A proline set into a helix, its ring exposed among lysines and hydrophobic side chains, marks this site on L-dopachrome isomerase from Lingula unguis. The binder is a nanobody. All structures and binding effects here are inferred by computation, and none is measured.

Target: MPLCRLETNLSKEQIPEDFLIKLTEKLAEIMNRPQDQFFVVMQPNMTIYHDFKQLPSVILTIKAAERFNPDNNKKYFPEIVKLFLSQLKVEPEKLVILFEDVSPDFVGTGEGLMSQTM

Starting nanobody: QVQLVETGGGLVQPGGSLKLSCAASGSISRIFMSGWYRQAPGKQRELVATMFSGGFTYSEDSVKGRFTISRDNAKNTVYLQMNSLKPEDTAVYYCNAAVFDDDFEEYWGQGTQVTVSS

Co-folded model of the target and the binder:
């Protein structure tokens, strides 16, 4: 069950209405996970300070079990970069992507821990 | 505007080698990412290898150690050196370039057929 957090100083109006759908579809494809397993949180209108300025920026954190390692991350990274740069007005150096591997024992839903339902 | 032309495809026996070339023309100094994709009959197009302008490269697991992406900046050409070819490498290979100049643009070549057969 991937959890995605998109933090940006862009306004909601600067983010295409279908962007979260496109992000879910792309991540599901490249990570080989069903789309319905994804939780995607968008936090627009944040204050982000970088290089002594508050230029348009995006921080994407993706948490998932058994998907992230150096080799896989190199596979995912170009596709995610292309999606964000094609859909949002953000320069490449202002797009940050964090891949976070989590144990199935440390993730759960109201139905139980992932380690007990895997 | 960027135009991409692939060359170097063809028929080769298993264990053989091919070197694909992708010549770029137009606004080539603004290419921040180049790559090779392939599409076998009845399958989706998949990333084979990618190179960022800063030198970072990725090759997908099934070709790792056999295929090498490289670039000759003087000739504005990106290469895919394909060694130890297998029948499962049979596909149309596409060159891809991503440009960021105020906005994101992505360009594709027409494709070159690679067939690995005895």
């Amino acid at each position: 069950m991937p959890l995605c957090r998109l933090e940006t100083n862009l306004s909601k109006e600067q983010i295409p209405e279908d962007f979260l759908i496109k992000l879910t579809e792309k991540l599901a494809e490249i990570m080989n996970r069903p789309q319905d397993q994804f939780f995607v949180v968008m936090q627009p209108n944040m204050t982000i300070y970088h290089d002594f300025k508050q230029l348009p920026s995006v921080i994407l954190t993706i948490k998932a079990a058994e998907r992230f390692n150096p080799d896989n991350n190199k596979k995912y990274f170009p596709e995610i970069v292309k999606l964000f740069l094609s859909q949002l007005k953000v320069e490449p150096e202002k797009l940050v992507i964090l891949f976070e591997d989590v144990s199935p024992d440390f993730v759960g839903t109201g139905e139980g821990l992932m380690s007990q339902t895997m | 505007q960027v135009q991409l032309v692939e060359t170097g495809g063809g028929l080769v026996q298993p264990g053989g080698s091919l070197k694909l070339s992708c010549a770029a023309s137009g606004s080539i100094s603004r290419i921040f990412m180049s790559g090779w994709y392939r599409q076998a009959p009845g399958k989706q197009r998949e990333l084979v290898a990618t190179m960022f302008s800063g030198g970072f490269t990725y090759s997908e697991d099934s070709v790792k150690g056999r295929f090498t992406i490289s670039r000759d900046n003087a000739k504005n050409t990106v290469y895919l050196q394909m060694n130890s070819l297998k029948p499962e490498d049979t596909a149309v290979y596409y060159c891809n370039a991503a440009v960021f100049d105020d906005d994101f643009e992505e360009y594709w070549g027409q494709g070159t057929q690679v067939t690995v057969s005895s």

Numbering is sequential along each chain, not by an antibody scheme. The site runs from target K74 along the helix to S86, then through a loop to E93. Replacements are always in the nanobody and are made on the working design, the best so far.

## T50K+F56L

In CDR2, T50 rests on target P78, and F56 on target K74. Predicted affinity is lower, and the mutant has no reliable pose. A lysine may be unwelcome against the nonpolar proline, though the replacements cannot be separated.

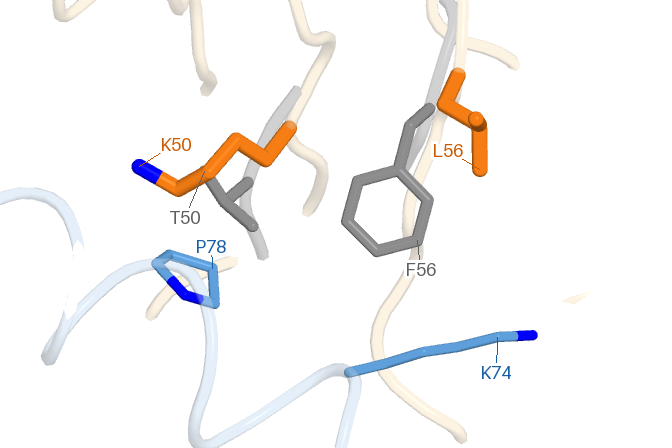
T50K+F56L beside target K74 and P78, with old side chains gray, new ones orange and target residues blue. Each close-up shows one of several predicted models, with close polar atoms joined by dashes; some don't hold up in repeat predictions, and the text doesn't count them.

## T50R+N96P+D103N

T50 touches target P78, while in CDR3, N96 hydrogen-bonds to target K82 and D103 pairs with target K89. This mutant is inferior by the score. No dependable complex emerges, perhaps because it brings charge to the proline while giving up polar partners for both lysines.

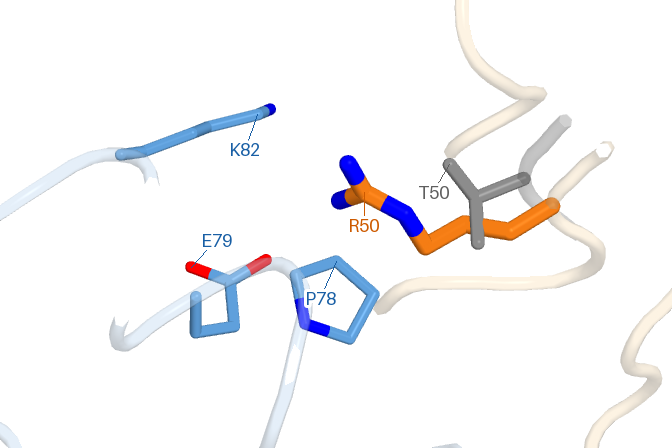
T50R, overlaid on the earlier pose, near target P78, E79 and K82.

## F32V

F32, in CDR1, lies against target L85. Predicted affinity is about the same, and the start is kept. V32 only grazes target L85 and P92, but R30 gains a salt bridge to target E91 and F52 reaches target V81. The ring appears dispensable.

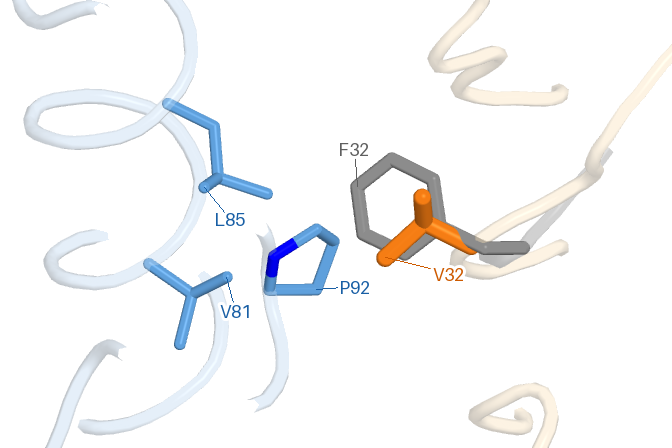
F32V near target V81, L85 and P92.

## F32V+Y58K+F104Y

F32 meets target L85, Y58 of CDR2 lies along target K74 and K75, and F104 of CDR3 covers target K82, L85 and S86. Predicted affinity falls, and the pose is uncertain. F32V is tolerated alone, so suspicion rests on the others, especially a lysine placed against two lysines.

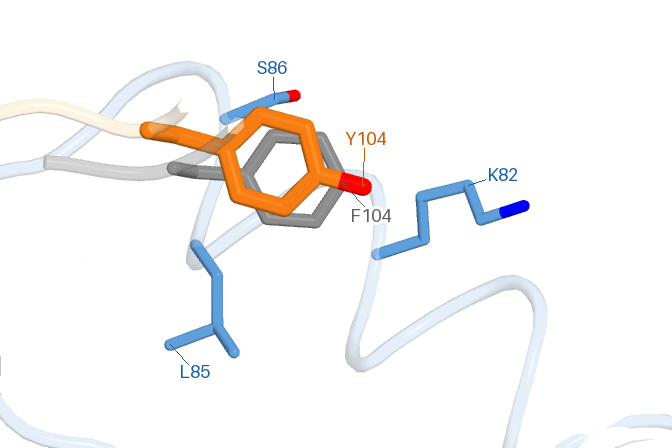
F104Y beside target K82, L85 and S86.

## M33W+F52Q+F56D

M33 of CDR1 contacts target P78 and K82, F52 of CDR2 contacts target F77 and P78, and F56 contacts target K74. The score rates the mutant inferior. With no trustworthy pose, crowding at 33 and lost hydrophobic surface at 52 are only possibilities.

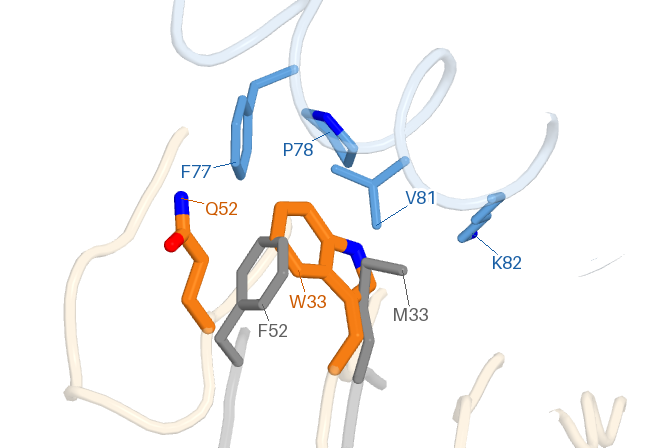
M33W+F52Q around target F77, P78, V81 and K82.

## F104I

F104 spreads over target K82, L85 and S86. Predicted affinity is lower, and the nanobody cannot be placed with confidence. Isoleucine is also hydrophobic, so the position probably needs the reach or flat face of a ring.

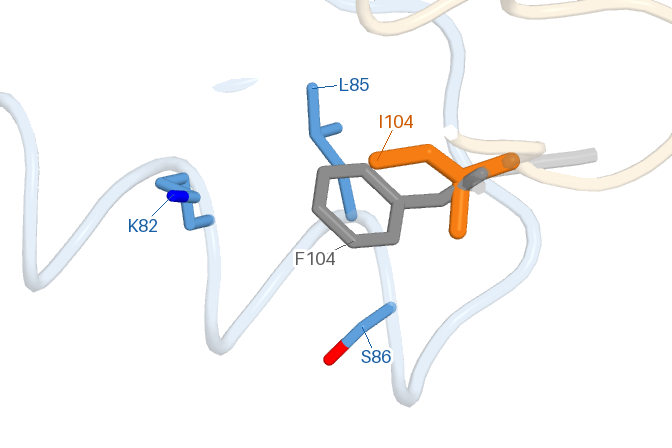
F104I against target K82, L85 and S86.

## T50I+F52M+D102G

T50 touches target P78, F52 touches target F77 and P78, and D102 of CDR3 has no stable partner. Predicted affinity is higher, and this becomes the working design.

I50 stays on P78, M52 lies on F77 and V81, and G102 brushes target K89 and E91. R30 pairs with target E91, while N96 loses target K82 and framework D61 and K64 leave target D71. Aliphatic side chains may fit this nonpolar helix face better, but no single replacement can be credited.

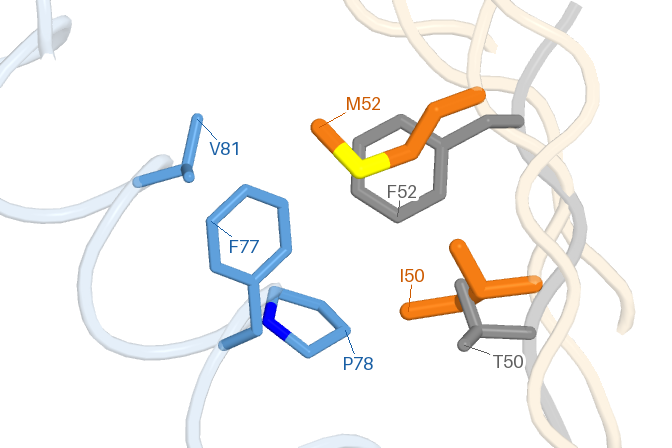
T50I+F52M over target F77, P78 and V81.

## F32V+F100Y+F104Y

F32 now contacts target L85 and P92, F100 of CDR3 spans target L85 and K89 through P92, and F104 covers target L85 and S86. The mutant is superior by the score, and all three replacements carry forward.

V32 keeps P92, Y104 keeps both its neighbors, and Y100 retains most of its packing while hydrogen-bonding to the backbone of target V90. The G102 backbone bonds to target K89, though E106 loses its salt bridge to target K82. Firmer attachment to the target loop may explain the gain.

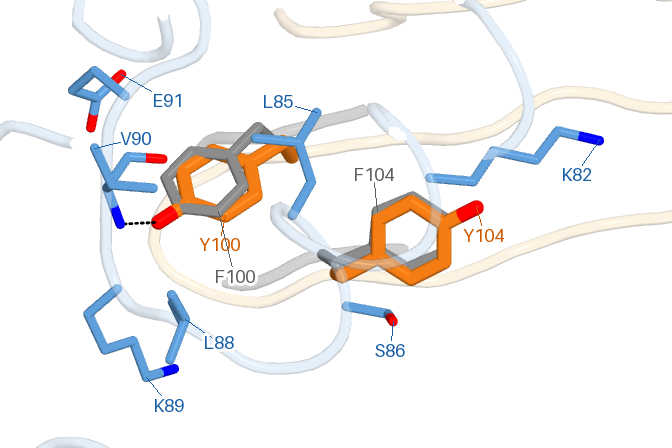
F100Y+F104Y along target K82, L85, S86 and L88 through E91.

## I50A+F56W+Y100R

I50 sits on target P78, F56 on target K74 and P78, and Y100 on target L85 and V90 through P92. Predicted affinity is far lower.

A50 loses its contact, although W56 adds target F77. R100 hydrogen-bonds to the backbone of target L85, L88 and V90 but lacks the ring's packing, and M33 and M52 lose target V81. The added hydrogen bonds seem unable to repay the lost nonpolar contact.

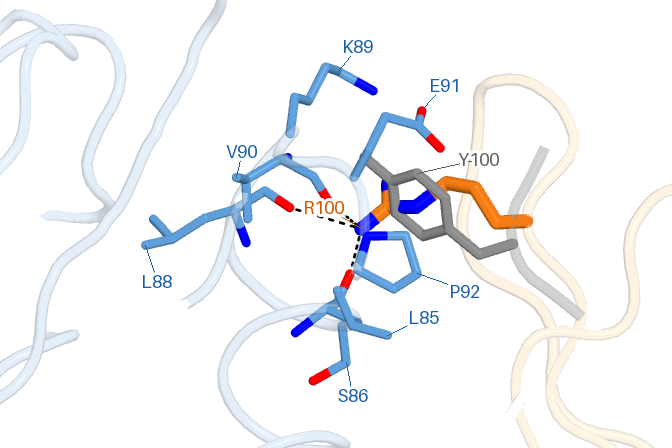
Y100R beside target L85, S86 and L88 through P92.

## I50V

I50 leans on target P78. The score is essentially unchanged, so isoleucine stays. V50 still reaches the proline, and Y104 and E106 regain target K82. Either branched hydrophobic side chain appears sufficient.

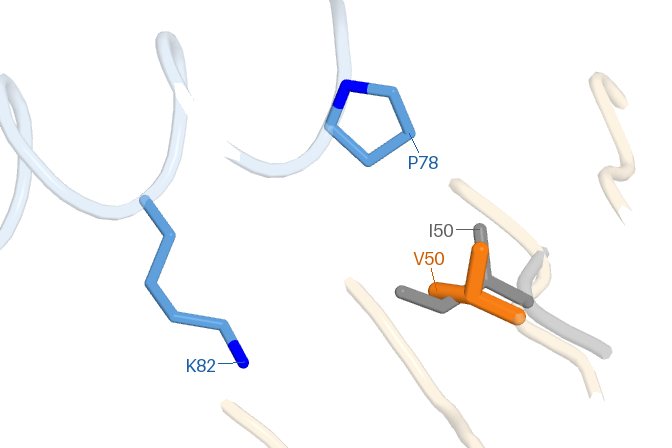
I50V near target P78 and K82.

## I28T+S34M

Neither CDR1 residue, I28 or S34, has a lasting target contact. Predicted affinity rises, and both replacements join the working design. T28 and M34 also stay off the target, but V32 meets target L85, Y104 meets target K82, and K64 pairs with target D71. The effect may be indirect, through the shape of CDR1.

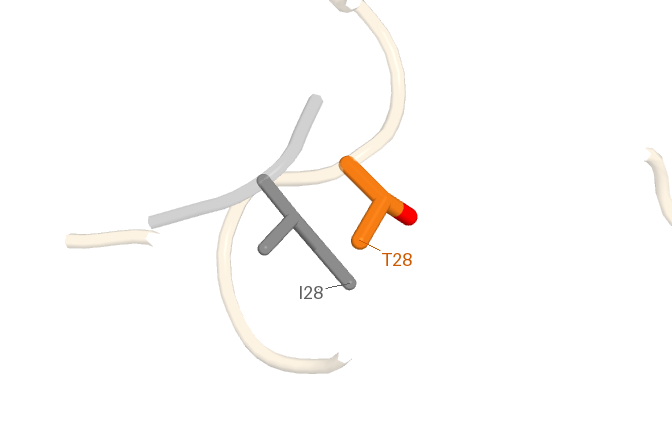
I28T, with no target residue close enough to draw.

## V32G+D103E+Y104K

V32 touches target L85, D103 pairs with target K89, and Y104 covers target K82, L85 and S86. By the score this mutant is far inferior, with no credible pose. Trading the ring for a positive charge beside K82 is a plausible cause, consistent with F104I, though glycine could also loosen CDR1.

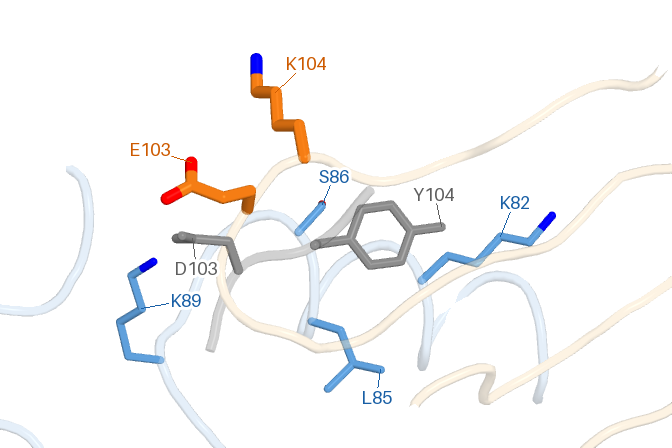
D103E+Y104K, overlaid on the earlier pose, near target K82, L85, S86 and K89.

## F56L+T57R+Y100D

F56 contacts target K74 and P78, neighboring T57 skims K74, and Y100 lies between target L85 and the V90 to P92 loop. Predicted affinity drops sharply, and no pose is convincing. Aspartate cannot supply the ring's packing and may repel target E91, while R57 may repel K74.

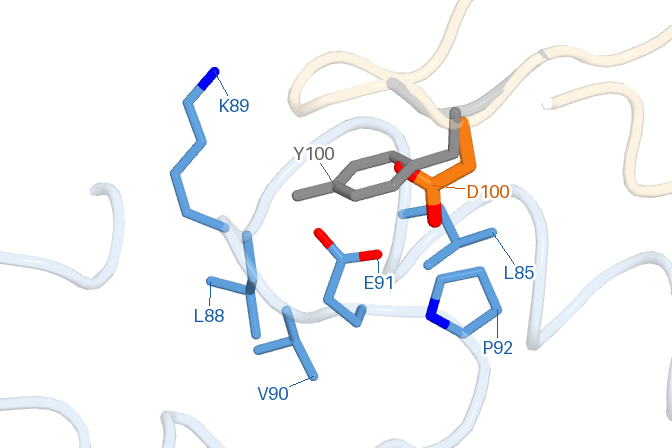
Y100D, overlaid on the earlier pose, beside target L85 and L88 through P92.

## E105Y

E105 in CDR3 makes no consistent target contact. Predicted affinity holds level, and the replacement is not kept. Y105 finds no partner either, which probably explains the indifference.

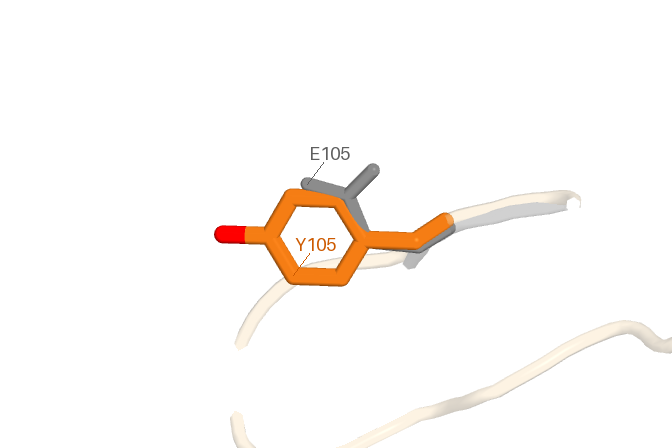
E105Y, with no target residue within drawing distance.

## Y58K+Y100F+Y104F

Y58 lies along target K74 and K75, Y100 packs and hydrogen-bonds at target V90, and Y104 covers target K82, L85 and S86. The mutant scores as far inferior and has no reliable pose. Both phenylalanines support a pose in earlier designs, whereas both Y58K mutants lack one. Repulsion between lysines is thus the leading suspect, although the lost hydroxyls may contribute.

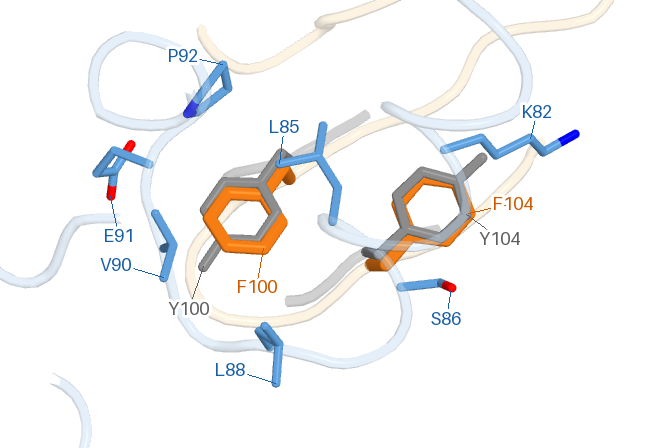
Y100F+Y104F near target K82, L85, S86, L88 and V90 through P92.

## F56E

F56 rests on target K74 and P78. Predicted affinity is higher, making this the working design. E56 has no persistent target contact, and K64 loses its salt bridge to target D71, so the contacts do not explain the gain. Long-range attraction to the nearby lysines is possible but unconfirmed.

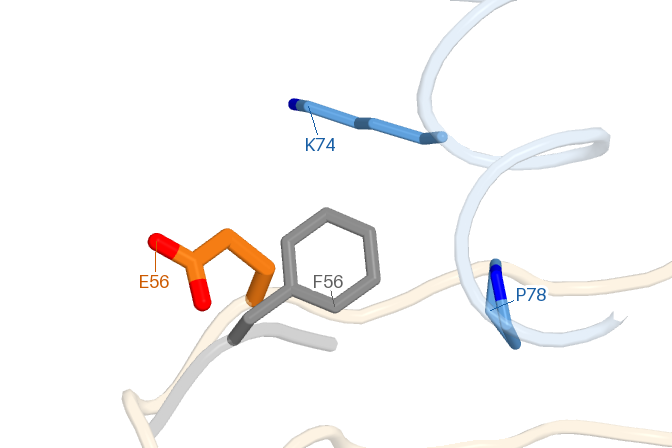
F56E near target K74 and P78.

## M33W

M33 fits against target P78, V81 and K82. Predicted affinity is much lower, and methionine stays. W33 keeps V81 and K82 but loses P78, and framework Y37 loses its hydrogen bond to K82, although E106 pairs with that lysine again. The rigid indole is probably too bulky where methionine can bend to fit.

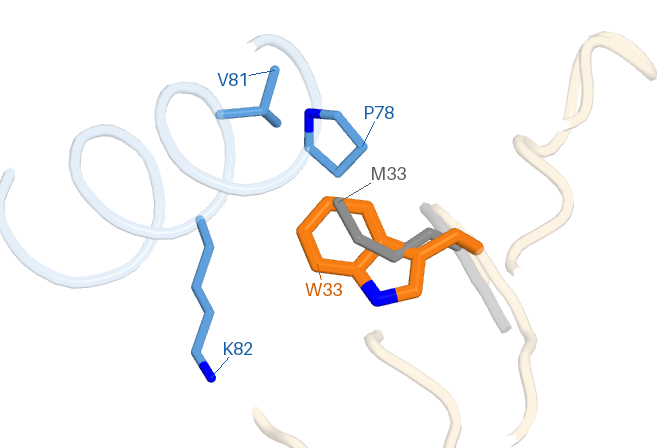
M33W against target P78, V81 and K82.

## What the target wants

The best design is the F56E mutant, which differs from the start by I28T+F32V+S34M+T50I+F52M+F56E+F100Y+D102G+F104Y. Its predicted affinity is far higher, and its interface is modelled with confidence.

Final nanobody: QVQLVETGGGLVQPGGSLKLSCAASGSTSRIVMMGWYRQAPGKQRELVAIMMSGGETYSEDSVKGRFTISRDNAKNTVYLQMNSLKPEDTAVYYCNAAVYDGDYEEYWGQGTQVTVSS

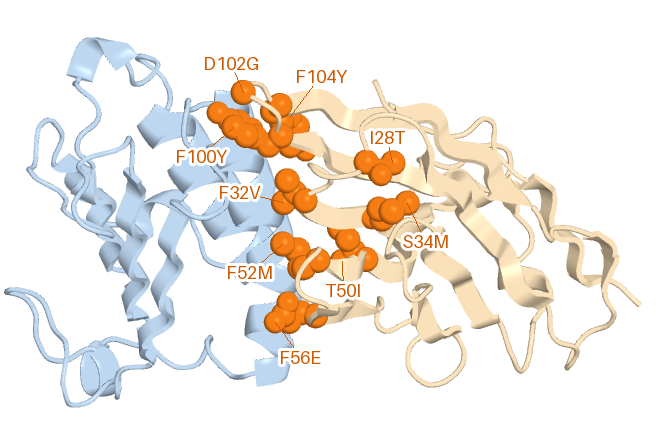
The whole final complex, with the target pale blue, the nanobody pale orange and side chains that differ from the start as orange spheres.

The predictions favor aliphatic side chains over target F77, P78 and V81: methionine at nanobody positions 33 and 52, and isoleucine or valine at 50. They favor aromatic rings on either side, with Y58 along target K74 and K75, Y104 across target K82, L85 and S86, and Y100 against target L85 and the loop, bonded to the V90 backbone. Valine suffices at 32, and glutamate is preferred to phenylalanine at 56. Polar contacts complete the interface: R30 with target E91, Y37 with target K82, and D103 with target K89.

The clearest things to avoid, each tested alone, are tryptophan at 33 and isoleucine in place of the ring at 104. Combined replacements suggest, less firmly, that the predictions also disfavor positive charge at 50, 58 or 104, alanine at 50, and a charged side chain of either sign at 100.